# Mutations in a nanobody against Mini-ribonuclease 3

The target is Mini-ribonuclease 3 from a Tissierellia bacterium.

Target sequence: METSLIDFGDLNSYSPLQLAYLGDAYYELLVRSVLLSRTRASMDELNRLAVRSVRASTQAAAVLYLKEQLSEEEWDYVRWGRNAKSKSSARHTSLRDYRYATGFECLVGALYVLGRTERAKEIVRKVFDYLEEKHGE

Starting nanobody, numbered sequentially along the chain: QVQLVESGGGLVQPGGSLRLSCAASGSGLRIHIMGWYRQAPGEQRESVASMFNDGTANYADSVKGRFTISRDNAKNTVALQMNSLKPEDTAVYYCHALVFEGDDFVDYWGQGTQVTVSS

The two are predicted to dock like this:
């Protein structure tokens, strides 16, 4: 009997925190892929650029900026993760940033489970565009 | 609260066709998925077809190429066109909706409609 290594169930069989768990990794993979494809920087510089892109404060600011470019259903995934019941982190300086970052990761994880990989890449592109706008003239 | 109203089941001969319909009633509905499950006697309920609000459809392998799901988001309706029906398609078919409410997802189910494929 042949089975697939990865066989996701229905989306609603997962908690928003489980989807954020997955989305954390998938988003970072996409970020690192974009950086490597666009730059020939040293590993130290690649790591610095990746850390900036994946930190909770960046994810929170980006998803709030992109709200109007997300569908209502995609924003539901953000709200789902944002409002998930979890222990607060002892190291976070902003609970709002932590919650919105979790919401963003829930969205990215949901897109991965749903097989909407091209939409996930488009969203990451929008995050990079936002970061360039924020830091540029 | 959401109510799902199904129609279109019945008796049909092998090779025949049926069209199932379902409408969701309620105000302010945020319906992410509408679709169909089925359950034959002595078997577990299984997904048949589903459609997201963006039109993306998923089908069970056993029905691909024979069944077509369609959805009208403005009317909150979903339909299943079932062609080339086989005796193994005999089951109670349930409308399903995955609705976002109260910042969480909730499953709603119809009462079921019998589809019988027999000579």
């Amino acid at each position: 009997m042949e089975t697939s290594l990865i066989d996701f169930g229905d989306l609603n069989s997962y908690s928003p925190l489980q989807l954020a768990y997955l989305g954390d990794a998938y988003y970072e993979l996409l970020v690192r892929s974009v950086l490597l494809s666009r730059t020939r920087a040293s590993m130290d510089e690649l790591n610095r650029l990746a850390v900036r892109s994946v930190r909770a404060s960046t994810q929170a600011a980006a998803v709030l900026y992109l709200k109007e470019q997300l569908s209502e259903e995609e924003w539901d995934y953000v709200r789902w993760g944002r409002n998930a019941k979890s222990k607060s982190s002892a190291r976070h300086t902003s609970l709002r940033d932590y919650r919105y970052a979790t919401g963003f990761e829930c969205l990215v994880g949901a897109l991965y489970v749903l097989g909407r990989t091209e939409r996930a890449k488009e969203i990451v592109r929008k995050v990079f565009d936002y970061l360039e706008e924020k830091h540029g003239e | 609260q959401v109510q799902l109203v199904e129609s279109g089941g019945g008796l049909v001969q092998p090779g025949g066709s049926l069209r199932l319909s379902c409408a969701a009633s309620g105000s302010g509905l945020r319906i992410h998925i509408m679709g169909w499950y089925r359950q034959a006697p002595g078997e577990q309920r299984e997904s048949v077809a589903s459609m997201f609000n963006d039109g993306t459809a998923n089908y069970a392998d056993s029905v691909k190429g024979r069944f077509t799901i369609s959805r009208d988001n403005a009317k909150n309706t979903v339909a299943l066109q079932m062609n080339s029906l086989k005796p193994e398609d005999t089951a109670v078919y349930y409308c399903h909706a995955l609705v976002f409410e109260g910042d969480d997802f909730v499953d709603y189910w119809g009462q079921g409609t019998q589809v019988t494929v027999s000579s």

Every structure and binding outcome here is predicted from a modeled interface, not measured.

Step 1. In the starting binder, our first reference, N53 in CDR2 grazes target E73, and F100 in CDR3 rests against target D76, R79 and W80. Consider N53R with F100P. Does the pair raise, lower or preserve predicted binding? It lowers it greatly, and no reliable bound arrangement emerges. Proline removes an aromatic face and constrains the loop, a plausible cause, though N53R may contribute.

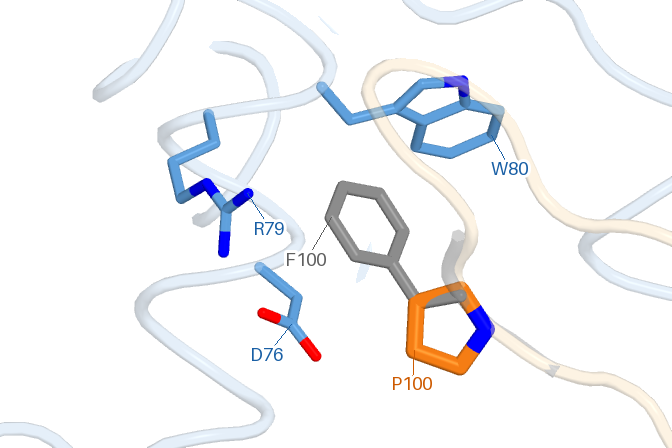
F100P is overlaid on the reference pose, with the old side chain gray, the new one orange, and target D76, R79 and W80 blue. Throughout, dashed lines are the polar contacts of just the one model drawn; the text follows the consensus of the predictions, so the two can differ.

Step 2. The binder's H32 in CDR1 lies against target E73, D76 and Y77, hydrogen-bonding to the last two. In CDR3, F105 contacts target Y77 and W80, and D107 hydrogen-bonds to target N12. Does the H32R, F105L, D107N variant enhance binding? No, predicted binding falls sharply. The binder cannot be placed with confidence, perhaps because arginine and leucine fit poorly where two rings meet the target helix.

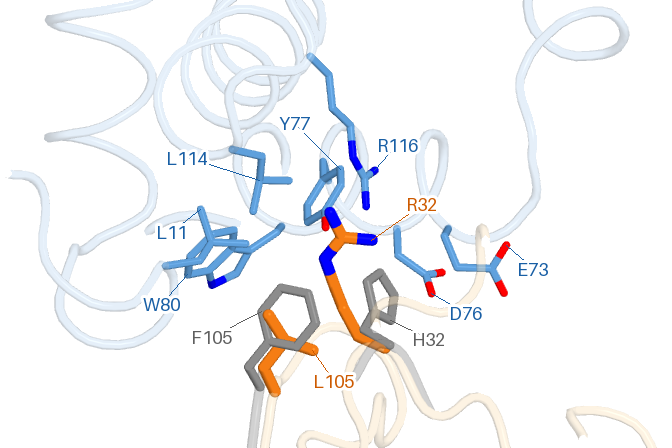
H32R and F105L are overlaid on the reference pose near target E73, D76, Y77 and W80.

Step 3. In the binder's CDR3, L98 touches target N12, while D103 forms a salt bridge with target R79 and a hydrogen bond with N83. Do L98S and D103E make the binder stickier? No, it is predicted to be far less sticky, with no dependable pose. Serine offers less packing surface, and the longer glutamate may misplace an otherwise suitable charge.

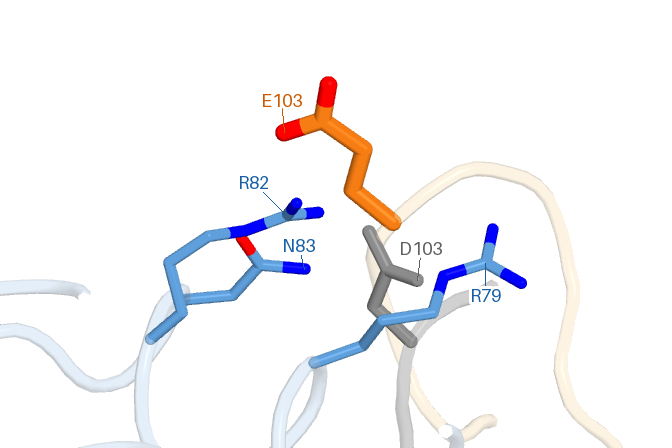
D103E is shown with target R79, R82 and N83.

Step 4. The mutations N53P and D103E alter the binder's faint contact with target E73 and its polar links to R79 and N83. Claim: this variant binds better than the reference. Agree or disagree? Disagree; it is predicted to bind far worse, and its placement is uncertain. Two losses now share D103E, suggesting that the acid's length matters, although proline could separately distort CDR2.

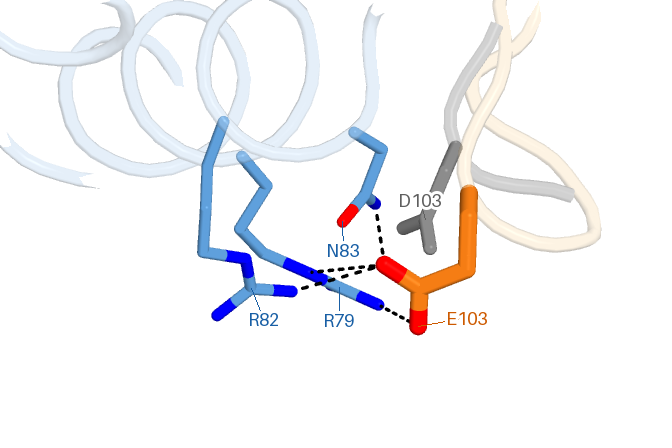
D103E appears beside target R79, R82 and N83.

Step 5. The binder's R30 in CDR1 forms salt bridges with target E72 and D76, D54 in CDR2 pairs with target R116, and L98 touches target N12. Consider R30F, D54E and L98F. Do they raise, lower or preserve predicted binding? They roughly preserve it, and the reference stays. F30 finds no lasting partner, E54 keeps the salt bridge, and F98 reaches target W80 as well as N12. Binder Y37 and S50 gain hydrogen bonds to target N12 and D10, respectively. These gains may offset the lost R30 contacts.

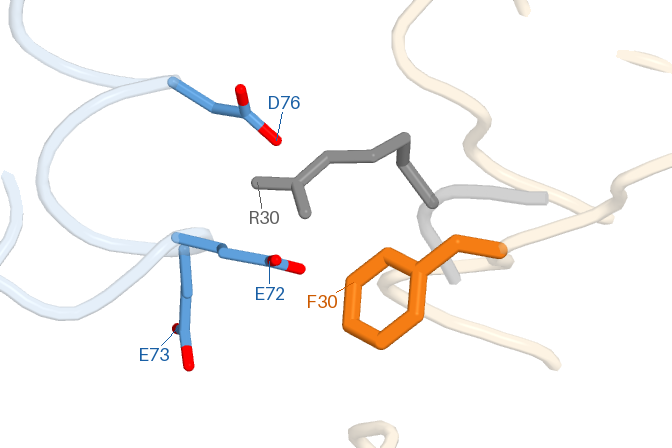
R30F is shown with target E72, E73 and D76.

Step 6. Binder D54 pairs with target R116, while F100 and F105 together cover target D76, Y77, R79 and W80. Does the D54Y, F100R, F105W variant enhance binding? No, it greatly reduces predicted binding, leaving no convincing pose. Losing the acid, placing a positive charge near target R79 and enlarging a ring could each be responsible.

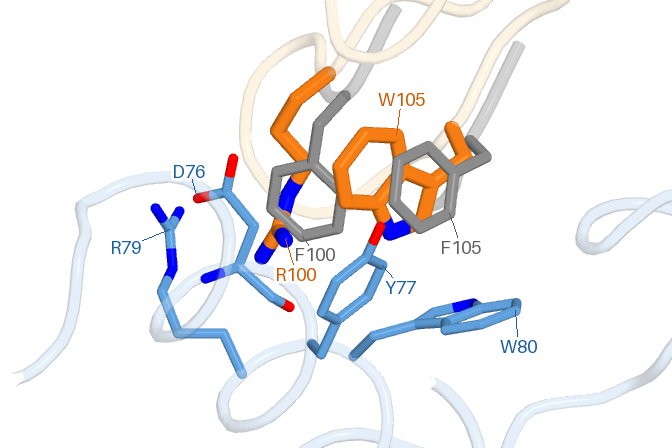
F100R and F105W are overlaid on the reference pose near target D76, Y77, R79 and W80.

Step 7. The binder's F52 in CDR2 leans on target L114 and R116, and D104 in CDR3 hydrogen-bonds to target W80. Do F52R and D104S make the binder stickier? Yes, it is predicted to be much stickier, and it becomes the reference. R52 still touches L114 and adds a hydrogen bond to target Y77, but sits near the like-charged R116. S104 only brushes W80, and binder D107 loses its bond to target N12. These mixed contacts do not readily explain so large a gain.

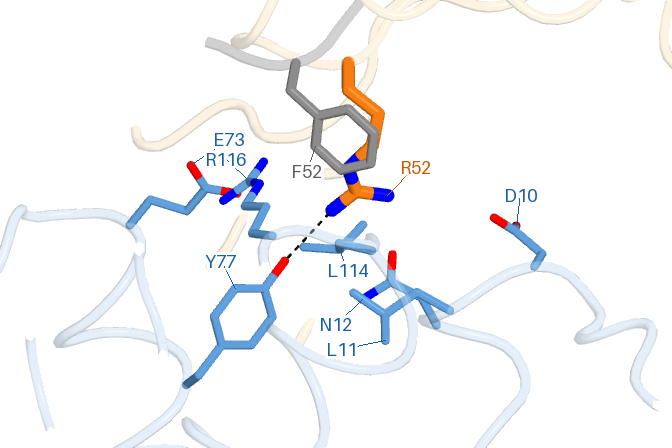
F52R is shown with target Y77, L114 and R116.

Step 8. Binder R52 now contacts target Y77 and L114, L98 touches target N12, and S104 skims target W80. Claim: the R52A, L98F, S104D variant binds better than the reference. Agree or disagree? Agree; predicted binding improves, and this becomes the reference. A52 makes little contact, F98 spans N12 and W80, and D104 restores the hydrogen bond to W80. Binder I33 now meets target L11, while framework Y37 and S47 hydrogen-bond to target N12 and D10, respectively. Removing a positive charge near target R116 and filling space at 98 may improve the fit, but no mutation is tested alone.

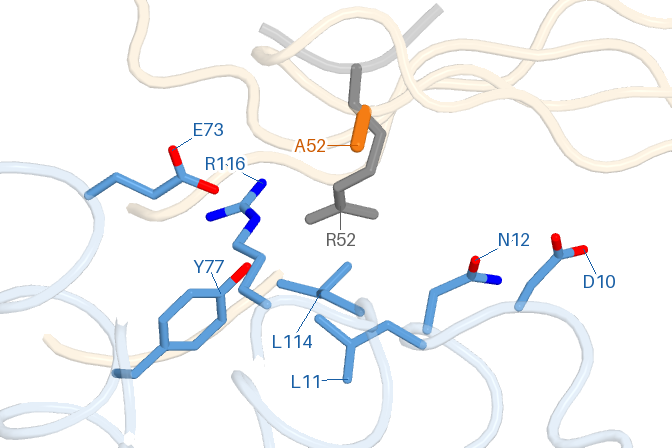
R52A appears with target Y77, L114 and R116.

Step 9. Binder D54 pairs with target R116, H96 in CDR3 touches target N12, and F105 lies against target Y77 and W80. Consider D54S, H96K and F105Y. Do they raise, lower or preserve predicted binding? They lower it steeply, and the bound geometry is unresolved. Serine cannot keep the salt bridge, and the lysine charge or tyrosine hydroxyl may be hard to bury.

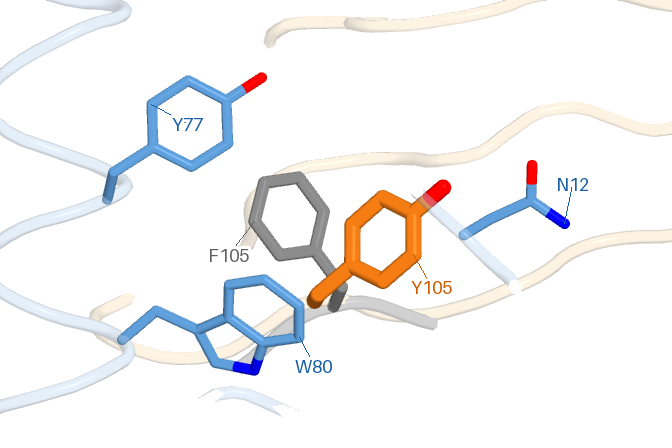
F105Y is overlaid on the reference pose near target N12, Y77 and W80.

Step 10. The binder's I33 in CDR1 touches target L11, while F98 and F100 both meet target W80 and nearby residues. Does the I33R, F98H, F100K variant enhance binding? No, predicted binding is much weaker, without a trustworthy pose. Three hydrophobic side chains become polar or charged, which probably undermines their packing.

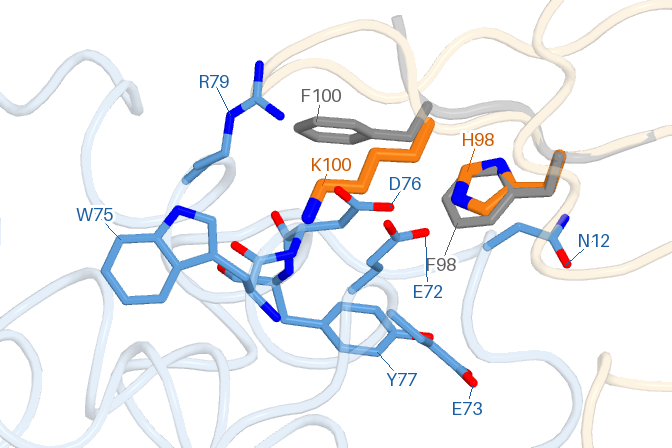
F100K and F98H are overlaid on the reference pose near target N12, D76, Y77 and R79.

Step 11. Binder R30 pairs with target E72 and D76 and hydrogen-bonds to the E72 backbone, while binder H96 rests on target N12. Do R30L and H96A make the binder stickier? No, it is predicted to be far less sticky, and its position is unclear. Since step 5 tolerates losing R30, the shortened side chain at 96 may matter, though that earlier variant has possible compensating contacts.

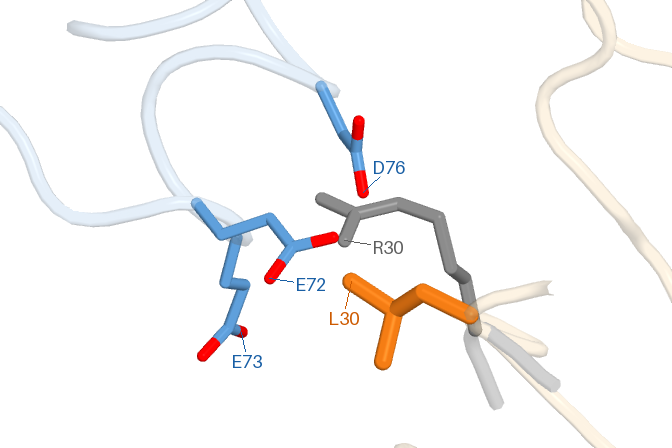
R30L is shown with target E72, E73 and D76.

Step 12. Binder H32 hydrogen-bonds to target D76 and Y77, H96 touches target N12, and F105 meets target Y77 and W80. Claim: the H32F, H96L, F105I variant binds better than the reference. Agree or disagree? Disagree; modeled binding is far worse, with no reliable placement. The new side chains cannot form histidine's hydrogen bonds, and branched isoleucine may cover the target's rings poorly.

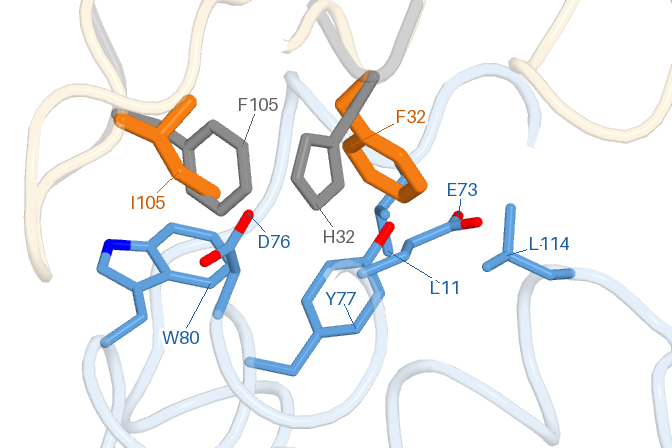
H32F and F105I are overlaid on the reference pose near target E73, D76, Y77 and W80.

Step 13. Binder H32 sits against target E73, D76 and Y77, and F100 against target D76, R79 and W80. Consider H32F with F100Y. Does the pair raise, lower or preserve predicted binding? It lowers it greatly. F32 keeps the packing but loses both hydrogen bonds, while Y100 gains a bond to R79 and leaves W80. Binder D103 stops packing against target R79 and N83, and binder N58 replaces S47 as a partner of target D10. Keeping rings at both positions seems insufficient without their particular contacts.

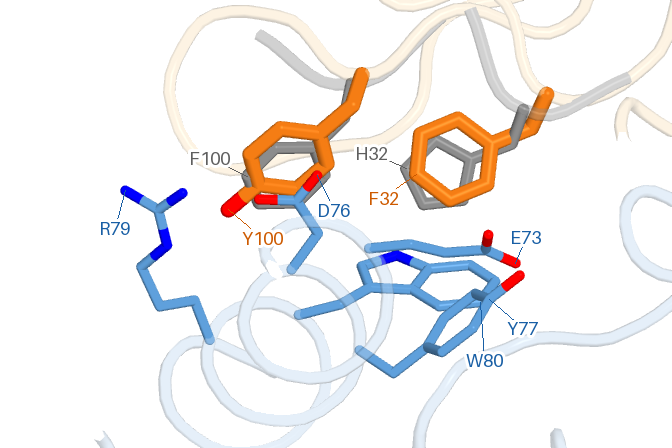
H32F and F100Y are shown with target E73, D76, Y77, R79 and W80.

Step 14. The binder's S50 in CDR2 hydrogen-bonds to target D10, and F100 and F105 both press on target W80. Does the S50G, F100I, F105R variant enhance binding? No, it reduces predicted binding. I100 contacts target D76, Y77 and W80, and R105 touches W80 and bonds to the target's N12 backbone. Binder N53 and G102 gain hydrogen bonds to target E73 and R79, but positions 47 and 50 lose theirs to D10, and F98 leaves N12. The new contacts apparently fail to repay these losses and the removal of two rings.

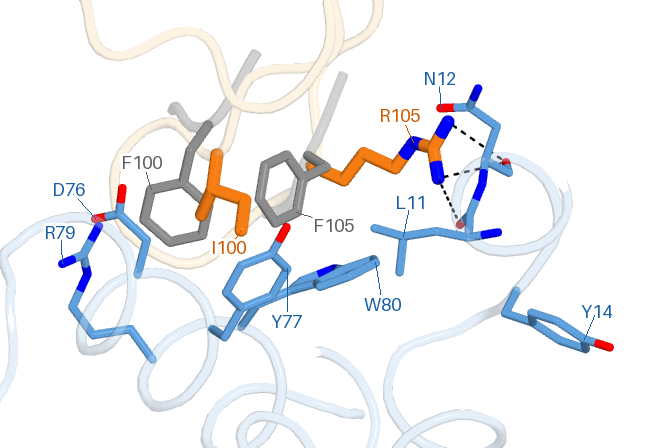
F100I and F105R are shown with target N12, D76, Y77, R79 and W80.

Step 15. Binder R30 pairs with target E72 and D76, S50 bonds to target D10, and F100 covers target D76, R79 and W80. Do R30I, S50K and F100L make the binder stickier? No, it is predicted to be much less sticky, with no settled pose. Lysine could complement D10 in charge but may be too long here, and the other mutations remove salt bridges and an aromatic face.

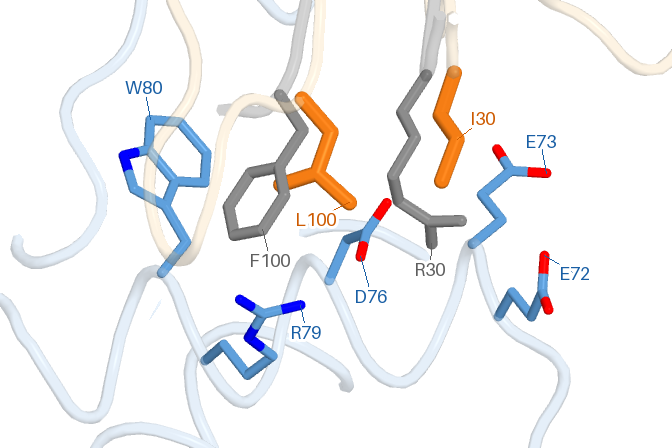
R30I and F100L are overlaid on the reference pose near target E72, D76, R79 and W80.

The best design comes from step 8. It differs from the start only by F52A and L98F, has a confidently modeled interface, and is predicted to bind far better.

Final sequence: QVQLVESGGGLVQPGGSLRLSCAASGSGLRIHIMGWYRQAPGEQRESVASMANDGTANYADSVKGRFTISRDNAKNTVALQMNSLKPEDTAVYYCHAFVFEGDDFVDYWGQGTQVTVSS

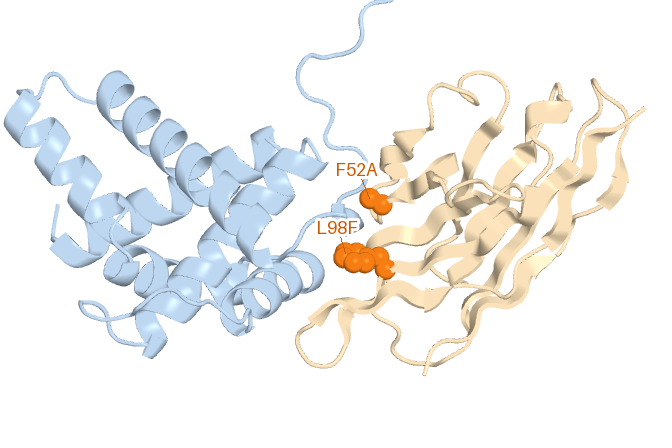
The final complex shows the target in pale blue and the binder in pale orange, with the side chains changed by F52A and L98F as orange spheres.

The predictions favor a binder that surrounds target W80 with phenylalanines at 98, 100 and 105 and offers it a hydrogen bond from D104, although serine is tolerated there. Along the same target helix, they favor histidine at binder position 32 for hydrogen bonds to D76 and Y77, and aspartate at 103 for salt bridges to R79 and R82. Binder R30 complements target E72 and D76 but appears replaceable in some settings.

Elsewhere, they favor an acid at binder position 54 facing target R116, serines at 47 and 50 beside target D10, and Y37 and H96 against target N12. Position 52 seems to need no ring, since both improved designs lack one and the best has alanine. The changes to avoid are replacing the binder's H32, H96, F100 or F105, lengthening D103, and crowding the interface with long positive side chains at 33 or 50. Each of these cautions is inferred from mutations made in combination.